Interviewer: The target is Transcription regulator PadR N-terminal domain-containing protein, from bacteria.

Target sequence: MRDSISSGALTETTLLVLLSLYKELHGYGVKLFIEEKTNGRVVLGMGTLYGAIKNLVEKGWIVESSRVDGKVNYIITESGKEQVKKEEDRLCELQLLIKNIRGEEHEEN

Starting minibinder: GLEAFYKKLKAYVAEHPEVNSMLVGMFYVAYEKQGSKEAIFAKVLADVELFAEETDDEELAEFFTSQFEAMKAELEQ

Here is the predicted structure of the unmutated complex.
Amino acid sequence: MRDSISSGALTETTLLVLLSLYKELHGYGVKLFIEEKTNGRVVLGMGTLYGAIKNLVEKGWIVESSRVDGKVNYIITESGKEQVKKEEDRLCELQLLIKNIRGEEHEEN
Amino acid sequence: GLEAFYKKLKAYVAEHPEVNSMLVGMFYVAYEKQGSKEAIFAKVLADVELFAEETDDEELAEFFTSQFEAMKAELEQ
């Protein structure tokens, strides 16, 4: 088991693309969803987005769900949802650690 | 008009299944947001150029660029 891959850490891009595909969207629609939901903080380049989608399909975390007028739509798979849950747990553990350390810093009043 | 543009876009895509679906998506989104054919082509070109700058795959970038030019030439008329 390769430890760096098994850390369960997803890039922000990977996580955001997975989250965007809980409902069916075509590739450009993913870019627009992420821009909206992050209030413009994350604006994916088209090449980055294309590569991310290709990688996630190869991993089986998203699949082509339909093709309409030459647009390919994608949706997250159960395996992809498992990866999102794993990342959520990892972030929760980190958030608790941060709160603990910062809480100790602030408890001296 | 832009109704004629939309009909030509759909017809082109139906006749050319080899066109990458991301490029097709760029055109549909630009059509929905822009007010003229010129603005649509400018927006899609900008997206294609950013794609070409970001990708390591020169053949794919050249493919997107050539497909954009072919689509523009057909849809311009």
């Amino acid at each position: 088991m390769r430890d760096s891959i098994s850390s369960g850490a997803l890039t922000e891009t990977t996580l955001l693309v997975l989250l965007s595909l809980y409902k069916e969207l075509h590739g450009y629609g993913v870019k627009l969803f992420i821009e909206e939901k992050t209030n413009g903080r994350v604006v994916l380049g088209m090449g980055t987005l294309y590569g991310a989608i290709k990688n996630l399909v190869e991993k089986g975390w998203i699949v082509e769900s339909s093709r309409v007028d030459g647009k390919v739509n994608y949706i997250i798979t159960e395996s992809g949802k498992e990866q999102v849950k794993k990342e959520e747990d990892r972030l929760c553990e980190l958030q608790l650690l941060i709160k603990n350390i910062r809480g100790e810093e602030h408890e001296e009043n | 008009g832009l109704e004629a543009f939309y009909k030509k876009l759909k017809a082109y895509v139906a006749e050319h299944p080899e066109v990458n679906s991301m490029l097709v998506g760029m055109f549909y989104v630009a059509y929905e947001k822009q007010g003229s054919k010129e603005a649509i082509f400018a927006k899609v070109l900008a997206d294609v150029e950013l794609f070409a700058e970001e990708t390591d795959d020169e053949e794919l970038a050249e493919f997107f660029t050539s497909q954009f030019e072919a689509m523009k030439a057909e849809l311009e008329q």

Every structure and every effect on binding discussed here comes from computation, not experiment.

The first swap is G25Y, in binder helix 2, where glycine just grazes target H26, Y28 and K71. Is it predicted to bind better, worse or the same?

Designer: Worse. The variant can't be placed reliably on the target, though a tyrosine ring may simply need more room than glycine leaves. The starting design remains the parent, meaning the best so far.

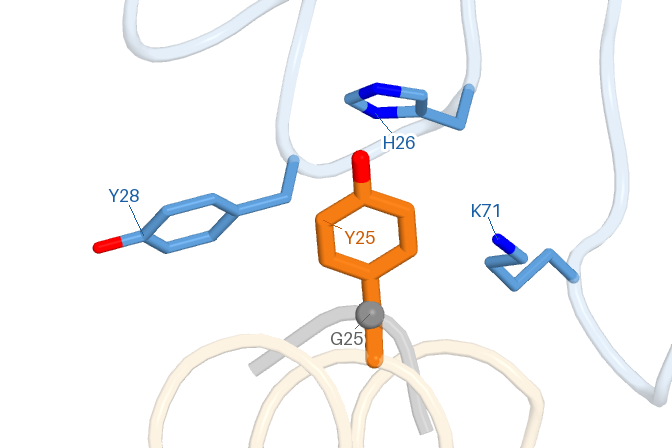
G25Y beside target H26, Y28 and K71, with the old side chain gray, the new one orange and target residues blue. The close-ups each come from a single predicted structure, whose polar contacts are dashed; the description keeps to bonds found in a majority of the models.

Interviewer: In binder helix 3, E54 touches target G45 and hydrogen-bonds to the backbone of M46 and G47. Quick check on E54H: gain, loss or wash?

Designer: A predicted loss, with no dependable bound structure. A carboxylate suits exposed backbone NH groups, and histidine probably can't reproduce that arrangement.

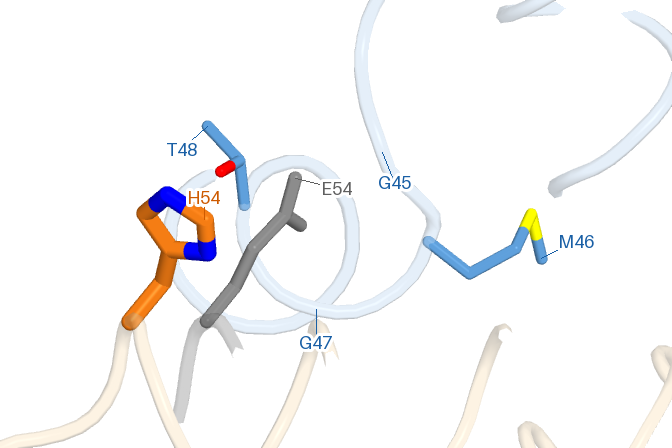
E54H beside target G45, M46, G47 and T48.

Interviewer: Binder F51 rests against target M46, G47 and Y50, a turn from E54 and its backbone bonds. Would F51Q with E54N improve on the parent?

Designer: No, a predicted setback, and the binding geometry is uncertain. Glutamine gives up hydrophobic surface, while asparagine gives up reach and charge. Either could be responsible.

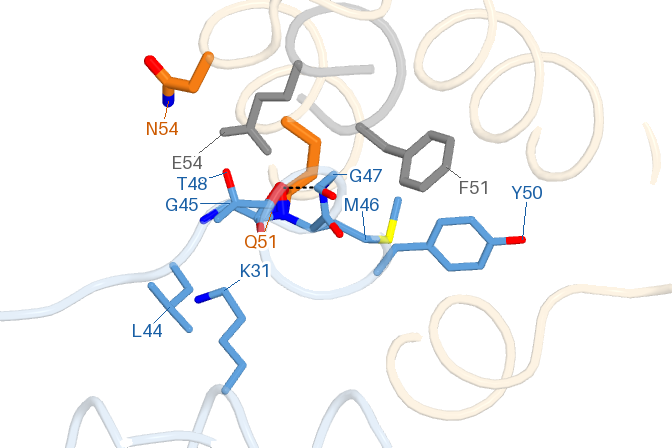
F51Q and E54N near target G45, M46, G47, T48 and Y50.

Interviewer: What happens to binding with F51L alone, replacing that same ring?

Designer: It's predicted to improve, so L51 carries forward. Leucine keeps target M46 and Y50 but loses G47, and binder F64 now meets target Y50. A smaller hydrophobic side chain may let the neighbors settle around that tyrosine.

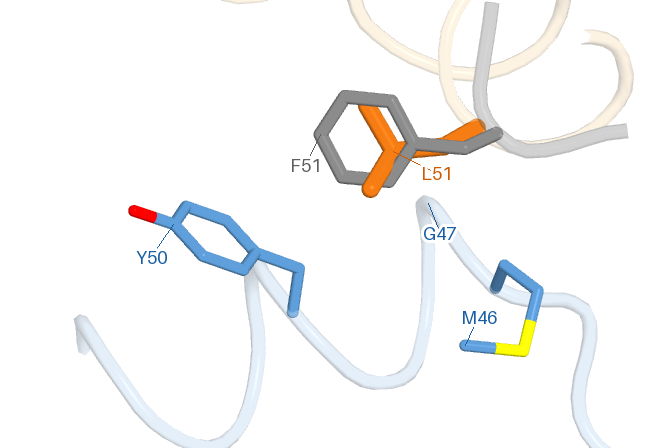
F51L beside target M46, G47 and Y50.

Interviewer: Binder loop residue N20 hydrogen-bonds to target Y50, while F63, in binder helix 4, has no consistent target contact. Is N20D with F63K better, worse or the same?

Designer: Better in the prediction, and both join the parent. D20 keeps the hydrogen bond and also packs against target Y50, which K63 only brushes. Aspartate may be a stronger acceptor for the tyrosine hydroxyl, but the two contributions can't be separated.

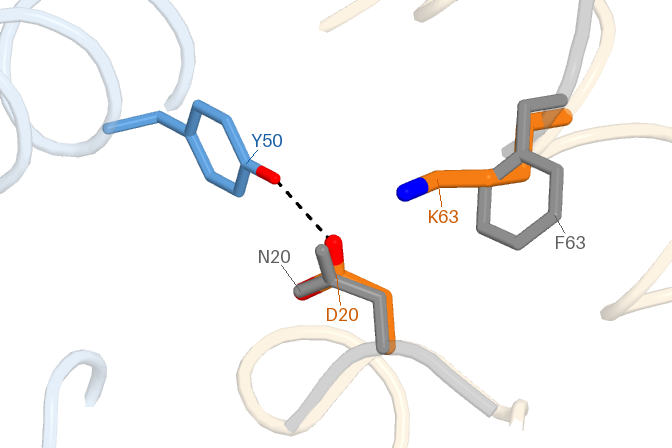
N20D and F63K beside target Y50.

Interviewer: Binder Y28 touches target D69 and K71 and bonds to the D69 backbone. Binder D47 touches and hydrogen-bonds to the target's own Y28. Y28L with D47W: gain, loss or wash?

Designer: A large predicted loss, with no trustworthy placement. Both swaps remove hydrogen-bonding groups, and tryptophan adds considerable bulk, so there are several plausible causes.

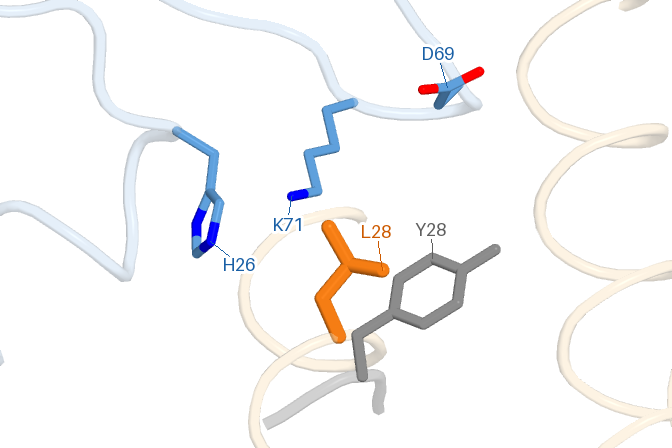
Binder Y28L beside target H26, D69 and K71.

Interviewer: Binder G25 has only glancing contacts, and L50, in helix 3, has no steady ones. Would G25A with L50E improve on the parent?

Designer: Yes, a large predicted improvement, and both carry forward. A25 meets target K71, while E50 lies against target G45 and M46 and hydrogen-bonds to the M46 backbone. Binder D47 picks up target M46, and binder L51 picks up target G47. Two hydrogen bonds disappear: binder Y28 to target D69, and binder K43 to target Y28. The methyl may fill a small gap while glutamate adds an anchor, though neither earns the credit alone.

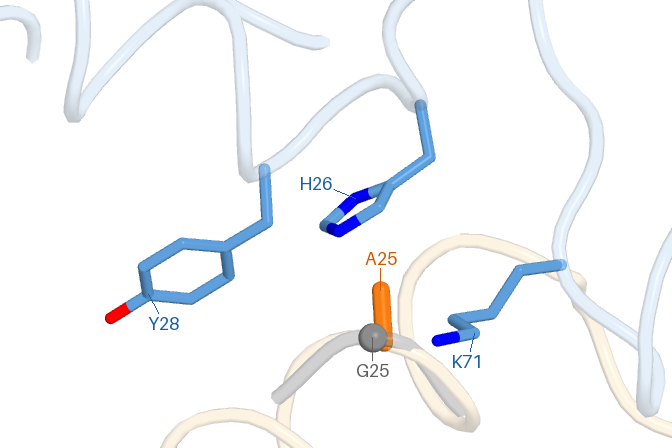
G25A beside target H26, Y28 and K71.

Interviewer: So binder E50 holds the target's M46 backbone, and binder L51 covers target M46, G47 and Y50. What happens with E50Y plus L51F?

Designer: Predicted binding gets much weaker. The new tyrosine touches only target G45 and lacks the backbone bond, while F51 keeps leucine's partners. The missing bond probably matters, but phenylalanine is already the less favored choice at 51.

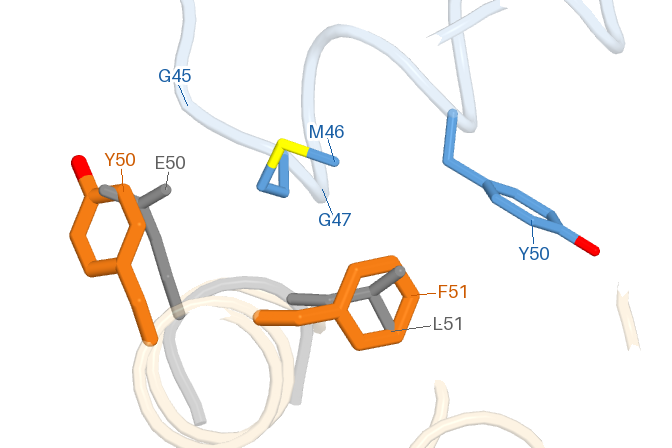
L51F and E50Y beside target G45, M46, G47 and Y50.

Interviewer: V29, in binder helix 2, sits against target Y28 and L32. Is V29S better, worse or the same?

Designer: Worse, by the prediction. Serine keeps target Y28 but loses L32, suggesting that valine's methyl groups help cover this hydrophobic patch.

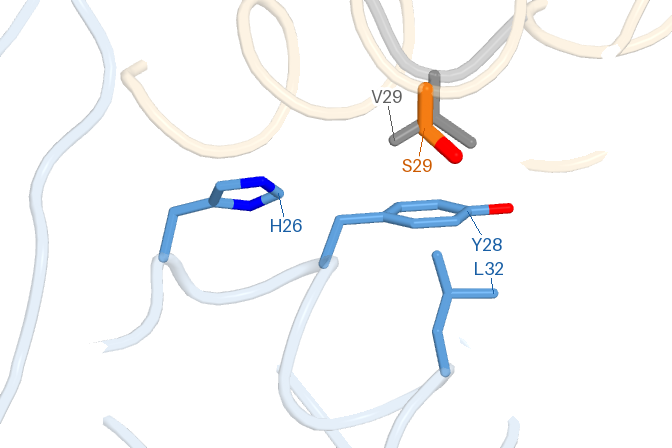
V29S beside target H26, Y28 and L32.

Interviewer: Binder M22, in helix 2, nestles among target G27, Y28, M46, L49 and Y50. The binder's G1 has no stable contact. G1D with M22F: gain, loss or wash?

Designer: A computed loss. D1 stays out of the interface. F22 gains target I53 but loses Y28, and binder A25 adds target H26. A rigid ring may fit this pocket less well than flexible methionine, although an effect of G1D can't be excluded.

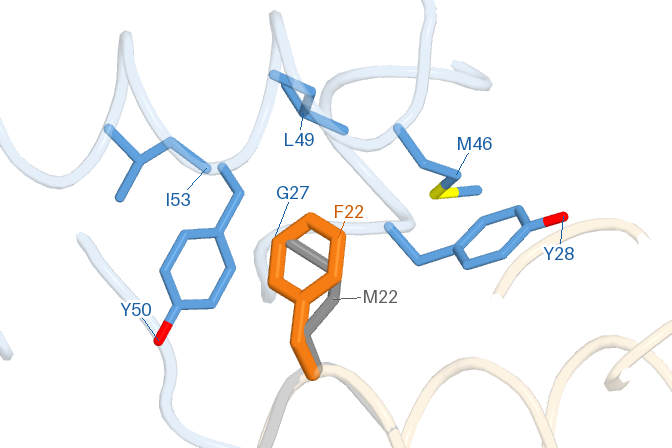
M22F among target G27, Y28, M46, L49, Y50 and I53.

Interviewer: In this parent, E54 bonds to the backbone of target M46, G47 and T48, next to the patch under binder L51. Would L51F with E54Q be an improvement?

Designer: No, a predicted setback. Both new residues keep the same partners, including those backbone bonds, so the contacts don't explain it. The ring's bulk or the lost charge might.

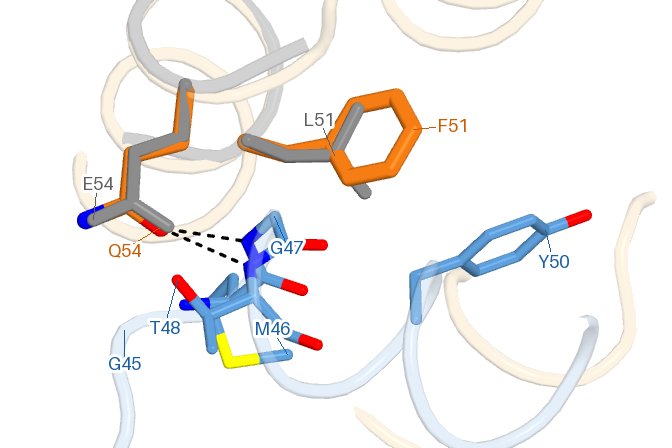
E54Q and L51F beside target G45, M46, G47, T48 and Y50.

Interviewer: What happens if L51F comes instead with V29T, replacing the valine that touches target Y28 and L32?

Designer: Binding is expected to get much weaker. F51 keeps leucine's contacts and binder A25 adds target H26, but threonine, like serine, loses target L32. It has nearly valine's shape, so polarity may be the trouble there, on top of any cost from F51.

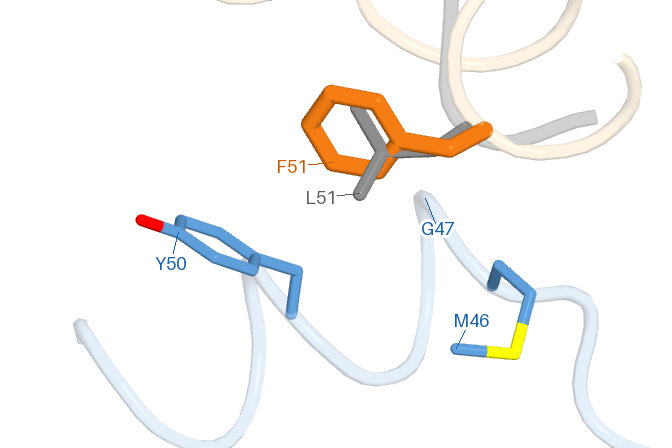
L51F beside target M46, G47 and Y50.

Interviewer: Binder Y28, in helix 2, still leans on target D69 and K71. Is Y28D better, worse or the same?

Designer: About the same in the prediction, so the parent stays. Aspartate loses target D69 but forms a salt bridge with K71. Binder S21 gains a bond to the target's V72 backbone, and binder V24 reaches target K71. These gains plausibly offset the lost ring.

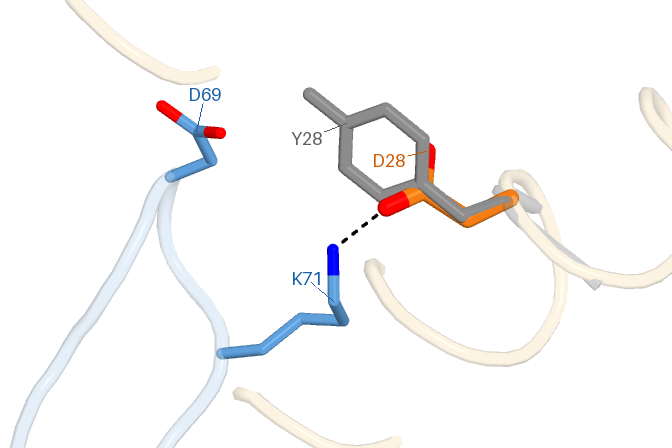
Binder Y28D beside target D69 and K71.

Interviewer: Binder V24, in helix 2, touches target G70, and binder L51 touches target M46, G47 and Y50. V24K with L51K: gain, loss or wash?

Designer: A large predicted loss, without a reliable complex to inspect. Both swaps put long, charged side chains where hydrophobic ones pack, and shielding either charge from water could be costly.

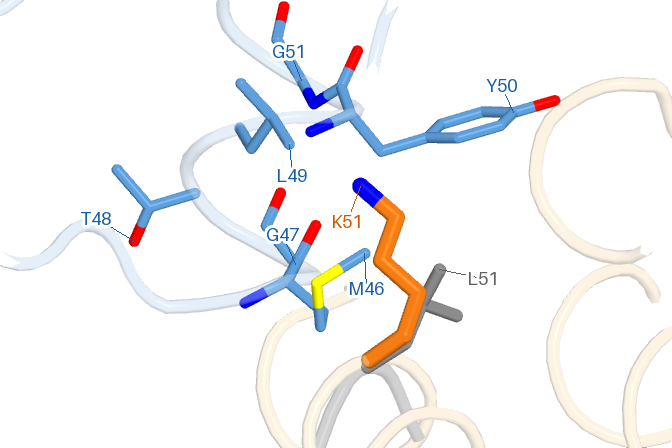
L51K, with the variant overlaid on the parent's pose, near target M46, G47, T48, L49 and Y50.

Interviewer: Binder D47, in helix 3, bonds to target Y28 and touches M46, which binder L51 also contacts. Would D47E with L51Y improve on the parent?

Designer: No, a major predicted setback. E47 keeps the bond but loses target M46, and Y51 loses target G47. Binder A25 adds target H26, but binder M22 loses target Y28, and binder E50 loses target G45 and its backbone bond. The larger side chains may together displace their neighbors.

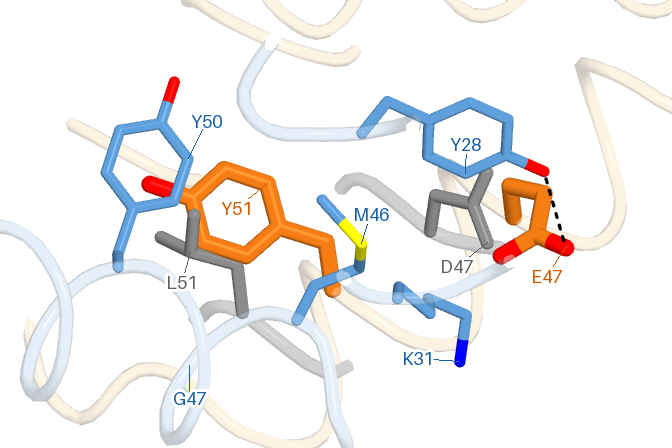
L51Y and D47E beside target Y28, K31, M46, G47 and Y50.

Interviewer: A70, in binder helix 4, makes no lasting contact with the target. What happens with A70E?

Designer: Nothing really; predicted binding is roughly unchanged. Glutamate finds no steady partner on the target either, which is probably why. The parent keeps alanine.

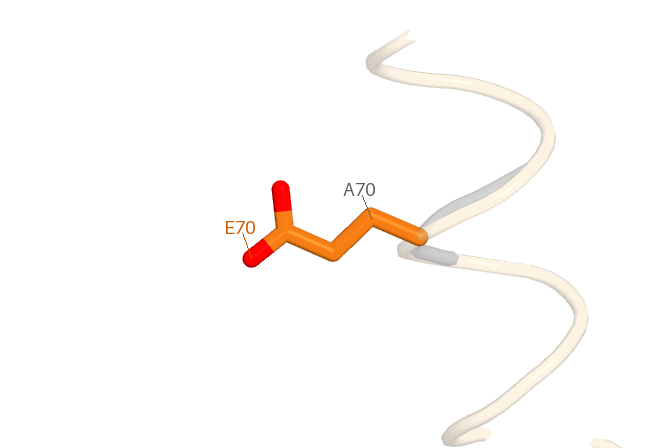
A70E, with no target residue close enough to be drawn.

Interviewer: M26, in binder helix 2, lies against target Y28 and M46. Is M26F better, worse or the same?

Designer: Worse, as modelled. Phenylalanine keeps both partners, and binder K43 regains its bond to target Y28. However, binder M22 loses target M46, binder E50 loses its backbone bond, and binder L51 loses target G47. The ring seems to fit at its neighbors' expense.

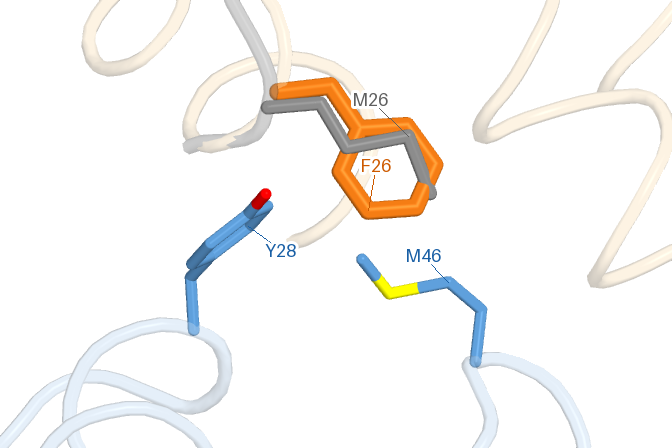
M26F beside target Y28 and M46.

Interviewer: Binder E50 and E54 both bond to the target's M46 backbone, and E54 also bonds to target G47 and T48. E50H with E54D: gain, loss or wash?

Designer: A predicted loss. H50 touches only target G45. D54 still bonds to the backbone of target G47 and T48 and adds the T48 side chain, but neither new residue bonds to M46. Binder D47 and L51 lose target M46 and G47 respectively, though binder K43 bonds to target Y28. Glutamate's reach and charge probably suit this stretch better.

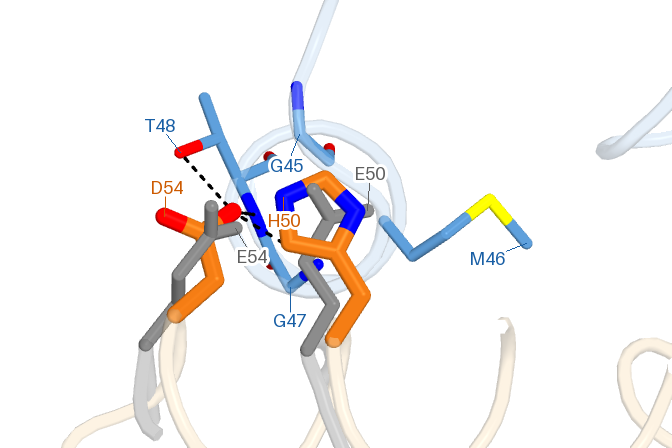
E54D and E50H beside target G45, M46, G47 and T48.

Interviewer: V13, in binder helix 1, skims target D69 and G70, while binder D47 holds target Y28 and M46. Would V13R with D47E be an improvement?

Designer: No, a large predicted setback. R13 touches target G70 and bonds to its backbone, but brings positive charge close to target R67. E47 keeps aspartate's partners, and binder Y28 regains its bond to target D69. Binder S21 and V24 lose target K71 and G70 respectively, and binder E50 loses its backbone bond. Repulsion may contribute, but so may D47E, since both variants containing it lack that E50 bond.

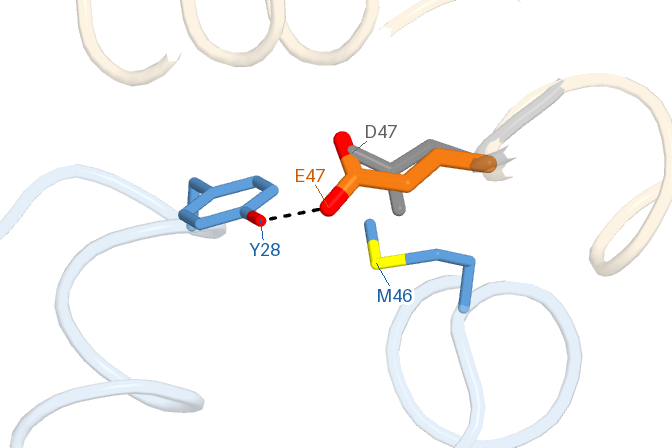
D47E beside target Y28 and M46.

Interviewer: Which design comes out best overall?

Designer: The one carrying N20D, G25A, L50E, F51L and F63K. It is predicted to bind far better than the start, and its interface is modelled with confidence.

Its sequence: GLEAFYKKLKAYVAEHPEVDSMLVAMFYVAYEKQGSKEAIFAKVLADVEELAEETDDEELAEKFTSQFEAMKAELEQ

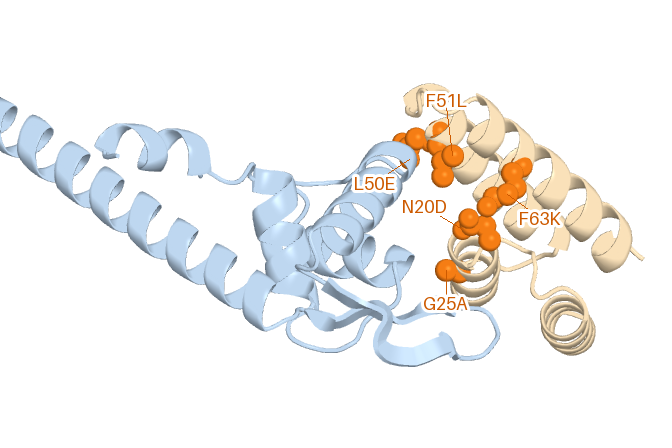
The whole final complex, with the target pale blue, the binder pale orange and side chains that differ from the start as orange spheres.

Interviewer: What does this target want from a binder?

Designer: The predictions favor a closely fitted hydrophobic center bordered by carboxylates, mostly on binder helices 2 and 3. At the center, they favor flexible methionines at 22 and 26 against target Y28 and M46, valine at 29 against target L32, and leucine at 51 against target M46 and Y50. Binder L60 and F64 add packing around that tyrosine, while binder S21, V24 and a small A25 meet target G70 to V72.

At the border, they favor glutamates at binder 50 and 54 for the target backbone from M46 to T48, and aspartates at binder 20 and 47 for target Y50 and Y28 respectively. The preferences at 20, 22, 47 and 50, and for alanine at 25, rest on paired swaps and are less certain. Binder position 28 accepts tyrosine or aspartate.

The predictions argue against aromatic rings at binder 22, 25, 26 and 51, polar residues at 29 and 51, replacing either glutamate, and possibly positive charge near target R67.